# Shaping a minibinder against a TetR family regulator

The starting design was a 63-residue minibinder with no reliably predicted way of sitting on its target, a TetR family transcriptional regulator from Acidobacteriaceae. All structures and binding changes described here were computed with a model, and none was measured.

Target sequence: MDNNTAVRIRETAHDLIAERGYFGFSYADIANVVGIRKASIHHHFPSKIDLVVATLKQYRAKLAEAAGGLDRNMADPLQRIKLYLQYWAECVKSNNRPICIAALLSTELPALPEEIQTEVQLHFKYLVSWIRATLNEGSRRGDIHLEQTAEVEAQSFVALVHGAMISARALGSPAVFTSITKGALERFHPSK

Starting binder: MKLTKEEKLARQKKKVYKELEERAKRRGRAVPVSKEFLEKLSADAFVAYGDMLGMPNVDPYAD

Co-folded model of the target and the binder:
């Protein structure tokens, strides 16, 4: 079983998506980075669609593992939100670190193949659902203040975080991410 | 001499940071978190970050 090679191919695809978008790379680029023949890539992933679908499925699986870890290890739902934000705050400090590839790919809709559009949608649906559940838990505990329904708050929060990543990159200022997301945290604080 | 919980945590953080450095070097990427940020995490946050960074099931107090 060639799991190590398939992993290297998917990781390379992830990085190329983050750097160039869906349309900006080919199997030749992956072959050069990994140091294998294009035929080996085709053996693992018959098409670019298959590769990108597999990459996005793994990306969502990693998000689910991370969310599960936060749920298990952080009893305070507001602290889970803070750690999620801190993860992205660290990412935006370096141009050599990718921001969310699902957010980046969403800017290429509807031009993407439908299978890839579906995987982007599944990623967004999962993320909104996890944030909504976390906000609901925090509200029930008195740890989080919600001004709107948890669904609307979760959708707004996800949009804010993705927008903050893009703005920080576009303006060349990681501090923009922190400034924008600090406001969202302050809105959630129960004493307000 | 037995290490305190704080000393064990610091040692595990050092081990995790070294692994993140090795992965970053292989991929030509920056290390995904600063050493200083990692050092300030509580044990619970450190374990959660391990999962987020692709190092699941970190034992913060391993010998």
């Amino acid at each position: 079983m060639d799991n190590n090679t398939a992993v290297r191919i998917r990781e390379t695809a992830h990085d190329l998506i983050a750097e160039r978008g869906y349309f900006g790379f080919s199997y030749a680029d992956i072959a050069n980075v990994v140091g294998i023949r294009k035929a080996s890539i085709h053996h693992h992933f018959p098409s670019k669609i298959d590769l990108v679908v597999a990459t996005l499925k793994q990306y969502r699986a990693k998000l689910a593992e991370a969310a599960g870890g936060l749920d298990r290890n952080m009893a305070d739902p507001l602290q889970r939100i803070k750690l999620y934000l801190q993860y992205w705050a660290e990412c935006v400090k370096s141009n050599n670190r990718p921001i969310c590839i699902a957010a980046l790919l969403s800017t290429e809709l509807p031009a993407l193949p439908e299978e890839i559009q579906t995987e982007v949608q599944l990623h967004f649906k999962y993320l909104v659902s996890w944030i909504r559940a976390t906000l609901n838990e925090g509200s029930r505990r008195g740890d989080i203040h919600l001004e709107q329904t948890a669904e609307v708050e979760a959708q707004s929060f996800v949009a804010l975080v993705h927008g903050a990543m893009i703005s920080a990159r576009a303006l060349g200022s990681p501090a923009v991410f922190t400034s924008i997301t600090k406001g969202a945290l302050e809105r959630f604080h129960p004493s307000k | 001499m037995k290490l305190t919980k704080e000393e064990k945590l610091a040692r595990q953080k050092k081990k995790v940071y070294k692994e993140l450095e090795e992965r970053a070097k292989r991929r030509g990427r920056a290390v995904p978190v600063s050493k200083e940020f990692l050092e300030k995490l509580s044990a619970d946050a450190f374990v959660a970050y391990g999962d987020m960074l692709g190092m699941p099931n970190v034992d913060p107090y391993a010998d």

Each variant carried one binder mutation and was compared with the working design, the best so far.

## The binder's second and third helices

The first variant, Ala48Leu, enlarged a side chain in helix 3. With the pose unsettled, Ala48 had no known partner. Computed binding went down. The pose stayed uncertain, so no contact could account for the drop.

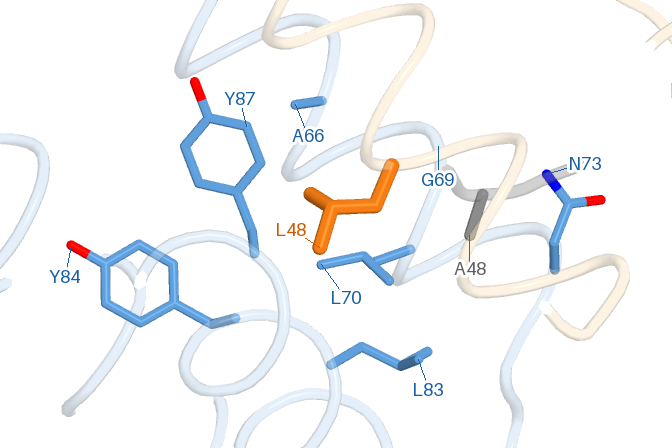
Ala48Leu near target Leu70, Leu83 and Tyr87, with the old side chain gray, the new one orange and target residues blue. Here and below, any dashes link polar atoms that lie close in one sampled model; the text follows the consensus of the predictions, so the two can differ.

Next door, Val47Ile added one carbon to a residue whose contacts were equally unknown. Predicted affinity held about level. This conservative change left the binder's placement unresolved and was not kept.

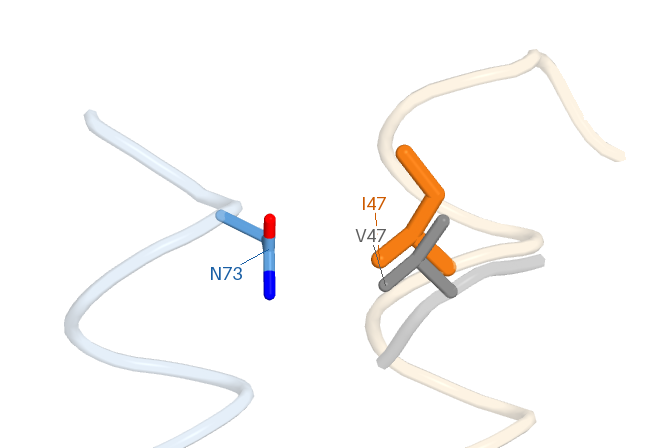
Val47Ile with target Asn73.

Phe37Arg exchanged an aromatic ring in helix 2, also without an assigned partner, for a positive charge. The variant ranked about the same. Since neither version had a dependable pose, the tie revealed little about this position's preferences.

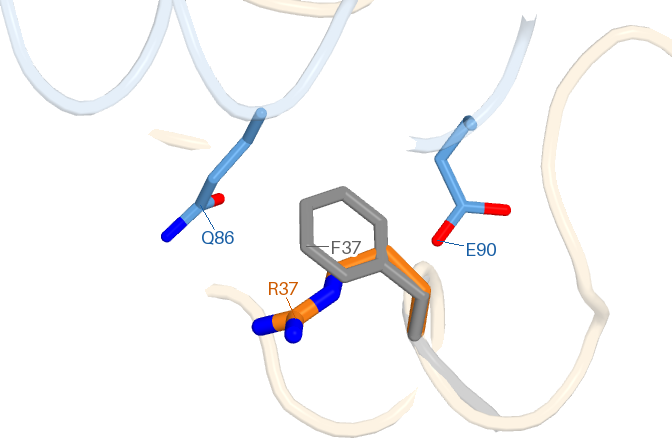
Phe37Arg with target Gln86 and Glu90.

In helix 3, Asp44Met replaced an acid of unknown contacts with a long, hydrophobic side chain. It was predicted to weaken binding. Again no trustworthy pose emerged to suggest why.

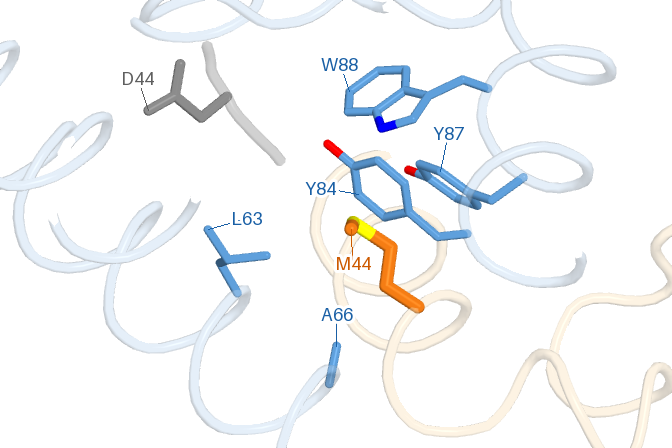
Asp44Met near target Tyr84, Tyr87 and Trp88, with the old binder laid onto the new pose.

Ala48Ile returned to the alanine, still without a known partner, and tried a branched side chain. Predicted affinity fell, and the placement remained doubtful. Both larger residues had now fared worse than alanine, perhaps because room was limited.

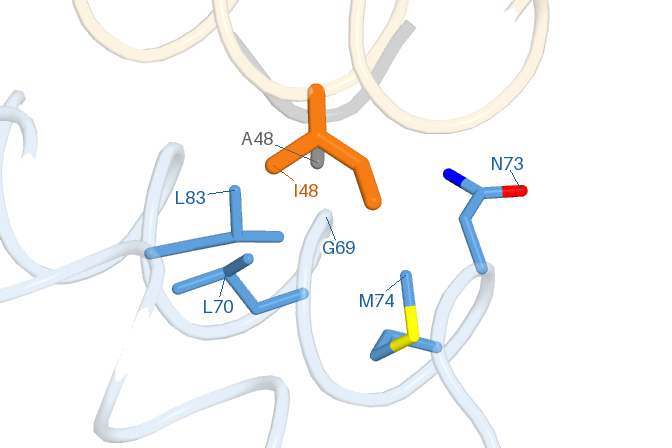
Ala48Ile near target Leu70, Met74 and Leu83.

Asp44Asn turned the unplaced acid into a neutral amide of similar size. Computed binding went up, and this became the working design. The binder now had a defined pose, with Asn44 just brushing target Asn73 and Met74. Losing the charge could not be the whole explanation, since methionine had also removed it. A small, neutral, polar group probably suited this edge of the interface.

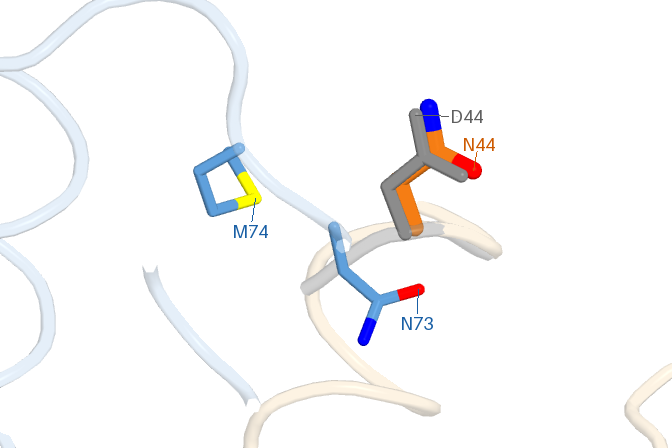
Asp44Asn with target Asn73 and Met74.

Gly50Leu added a side chain in helix 3 where glycine had made no lasting contact with the target. The variant ranked better and was carried forward. Leu50 made no such contact either, so the benefit was presumably indirect. Leucine favors a helix much more than glycine does, and may have steadied this segment.

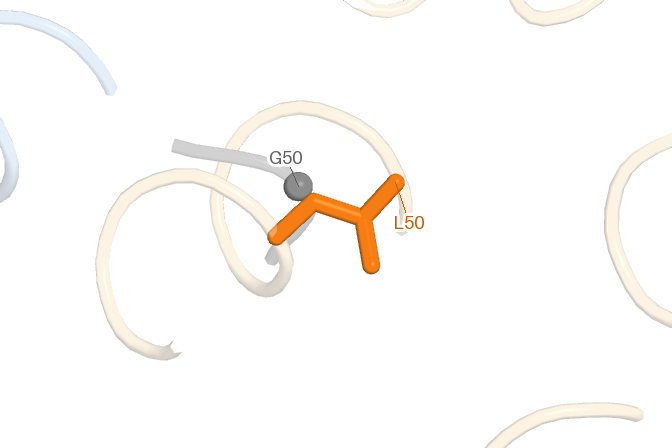
Gly50Leu, with no target residue near enough to draw.

## The first helix and the loop after it

Glu19Lys reversed a charge in the binder's helix 1, at a position that did not steadily touch the target. Predicted affinity fell. The lysine also stayed out of contact, but other residues shifted. Binder Arg27 lost a hydrogen bond to the backbone of target Glu11, and binder Arg29 stopped resting against target Asp15, while binder Tyr49 gained contact with target Gln86. The new positive charge may have disturbed the nearby arginine-rich stretch.

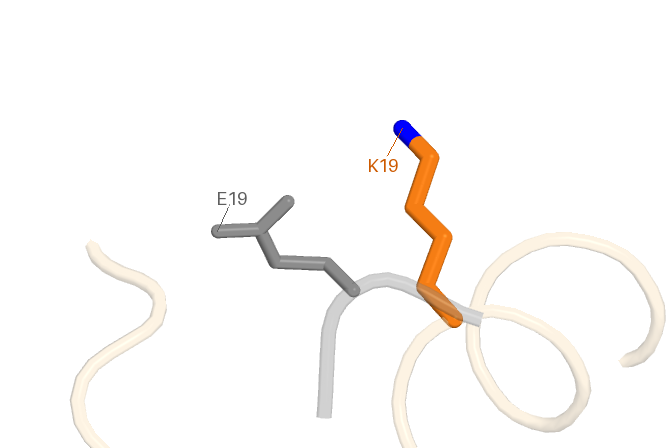
Binder mutation Glu19Lys, with no target residue close enough to show.

Arg27Asn shortened and neutralized a helix 1 residue that lay against target Glu11, hydrogen-bonded to its backbone and formed a salt bridge with target Asp15. Computed binding went down. Asn27 kept no steady hold on the target, and binder Arg29 lost both its packing against Asp15 and its salt bridge to target Glu19. A new hydrogen bond from the backbone of binder Pro32 to target Arg97 did not compensate. This acidic patch seemed to call for arginine's reach and charge.

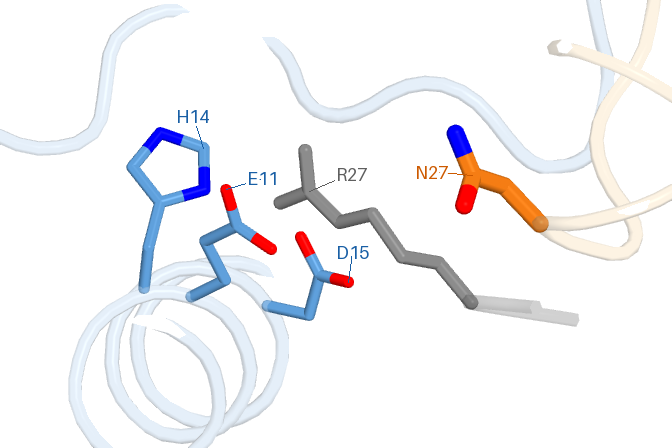
Arg27Asn with target Glu11, His14 and Asp15.

In the following loop, Arg29Ser removed a side chain that leaned on target Asp15 and Asn96 and made salt bridges with target Asp15 and Glu19. Predicted affinity was essentially unchanged, and the working design kept its arginine. Ser29 only grazed Asn96. Binder Gly28 lost its backbone hydrogen bond to Asn96, binder Pro32 settled against that residue, and binder Arg27 came near the like charge of target Arg97. The lost salt bridges may have been worth little, as is common for pairs exposed to water.

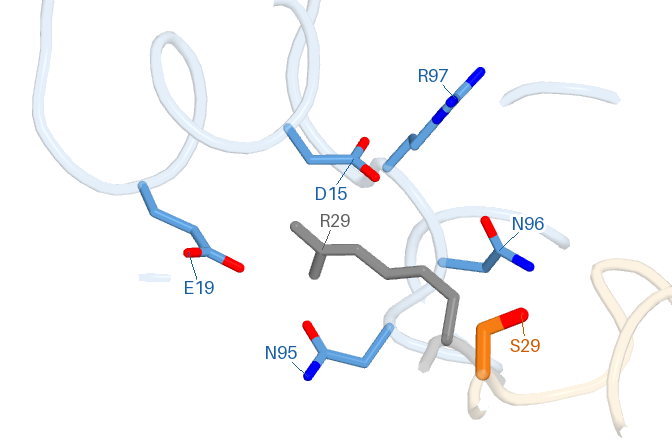
Arg29Ser with target Asp15, Glu19 and Asn96.

## Loop positions 56 and 33

Pro56Tyr altered the loop after helix 3, where proline rested against target Glu65. The mutation was predicted to strengthen binding and joined the working design. Tyr56 had the same partner, so no new pairing explained the gain. Its broad ring may have covered more of the glutamate, or removing proline may have relaxed the loop.

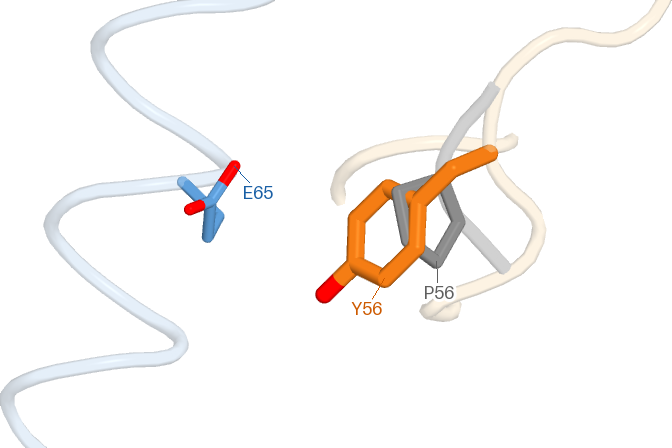
Pro56Tyr with target Glu65.

Val33Thr, in the loop before helix 2, swapped a methyl group for a hydroxyl on a residue that packed against target Glu90. Computed binding went up, and the threonine was retained. Thr33 hydrogen-bonded to Glu90, while binder Pro32 and the backbone of binder Ala30 engaged target Asn96. Packing of binder Arg27 against target Glu11 and of binder Asp51 against target Gly69 was lost. Threonine likely helped by offering the carboxylate a donor while preserving valine's shape.

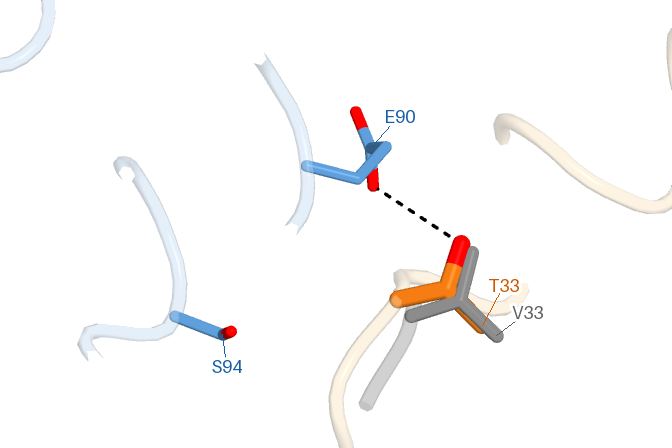
Val33Thr with target Glu90 and Ser94.

## Contacts around target Leu70, Glu90 and Glu11

Ala48Gly removed the methyl group with which helix 3 now touched target Leu70. Predicted affinity fell sharply. The binder no longer had a reliable pose at all. Glycine probably cost both a snug hydrophobic contact and some helix stability. Together with the leucine and isoleucine variants, this suggested a site sized for alanine.

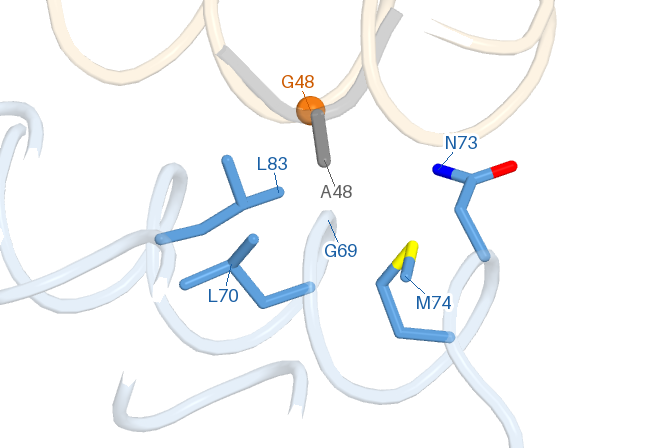
Ala48Gly near target Gly69, Leu70 and Met74.

Thr33Asp put a carboxylate in place of the hydroxyl that bonded to target Glu90. The variant ranked far worse. Asp33 formed a salt bridge with target Arg97, and binder Tyr49 gained a hydrogen bond to that arginine. However, the aspartate also sat close to the negative Glu90, and binder Ser34 lost a hydrogen bond to that glutamate. Repulsion and lost donors apparently outweighed the new pairings.

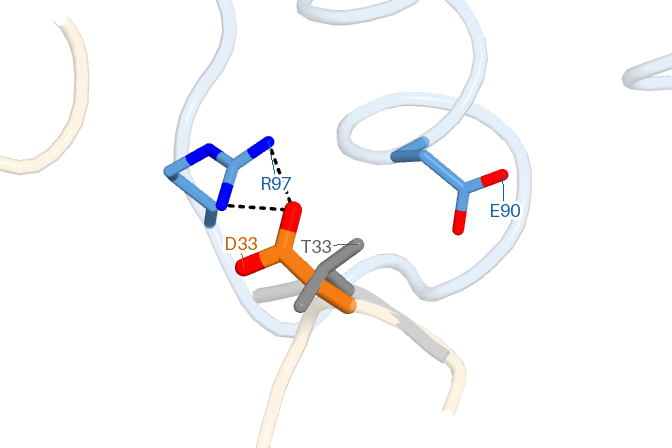
Thr33Asp with target Glu90 and Arg97.

Arg27Asp reversed the charge of a residue that, in the current working design, formed a salt bridge with target Glu11 but lay near target Arg97. It was predicted to weaken binding. Asp27 found no stable partner. The binder's loop gained a hydrogen bond from the Pro32 backbone to Arg97, but Ala30 and Pro32 let go of target Asn96, and Thr33 lost its bond to target Glu90. As with asparagine, a short side chain without positive charge seemed unable to anchor this region.

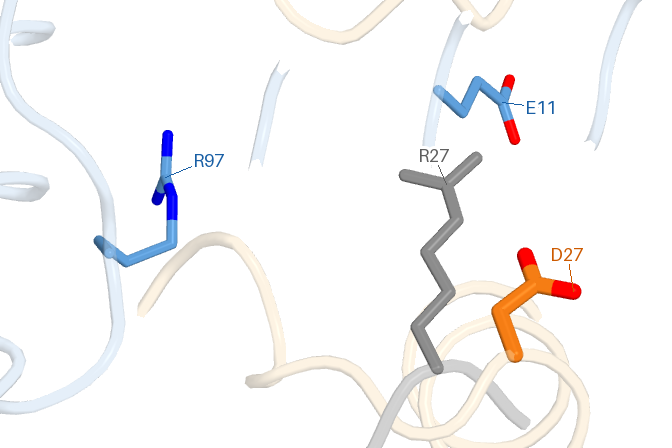
Arg27Asp with target Glu11 and Arg97.

Phe37Leu trimmed the helix 2 ring that now lay against target Gln86 and Glu90. Computed binding went down. Leu37 touched the same two residues, but binder Thr33 lost its bond to Glu90, and binder Pro32 traded contact with target Asn96 for a backbone hydrogen bond to target Arg97. The ring may have helped position the loop in this pose. Arginine's earlier tie, obtained before any pose had settled, did not test that role.

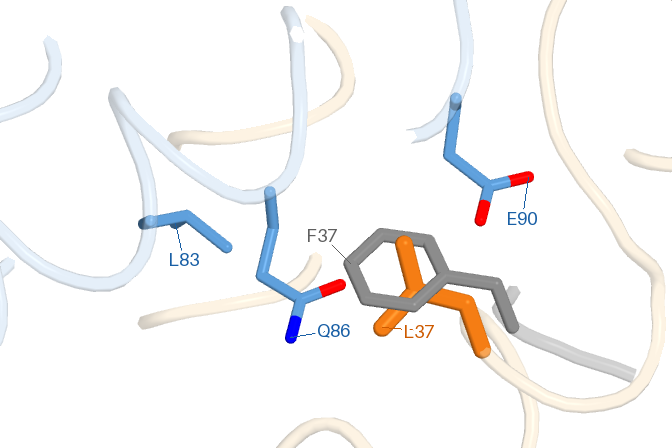
Phe37Leu with target Leu83, Gln86 and Glu90.

## What this target wants from a binder

The best design combined Asp44Asn, Gly50Leu, Pro56Tyr and Val33Thr. It ranked far better than the start, and its interface was predicted with confidence.

Final binder: MKLTKEEKLARQKKKVYKELEERAKRRGRAVPTSKEFLEKLSANAFVAYLDMLGMYNVDPYAD

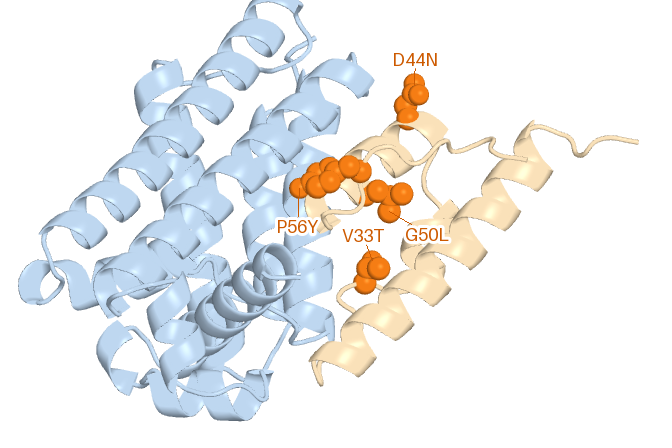
The final complex, with the target pale blue, the binder pale orange and the side chains that differ from the start as orange spheres.

The predictions favored a helix presenting a hydrophobic face to the target. Binder Ala48 met target Leu70, binder Ala45 met target Met74, and binder Tyr49, Met52 and Leu53 together covered target Ala66, Leu70, Leu83 and Tyr87. Of these binder positions only 48 was varied, and alanine outranked both larger and smaller residues. Around that face, the model preferred asparagine at 44, leucine over glycine at 50, and tyrosine over proline at 56.

Target Glu90 was best served by neutral hydrogen-bond donors, binder Thr33 and Ser34, with the ring of binder Phe37 alongside. The acidic patch of target Glu11, Asp15 and Glu19 favored a long, positive side chain at binder position 27, whereas binder Arg29 could give way to serine at little predicted cost.

Above all, the predictions argued against glycine at binder position 48 and a negative charge at 33. They also disfavored bulk at 48, methionine at 44, leucine at 37, asparagine or aspartate at 27, and lysine at 19.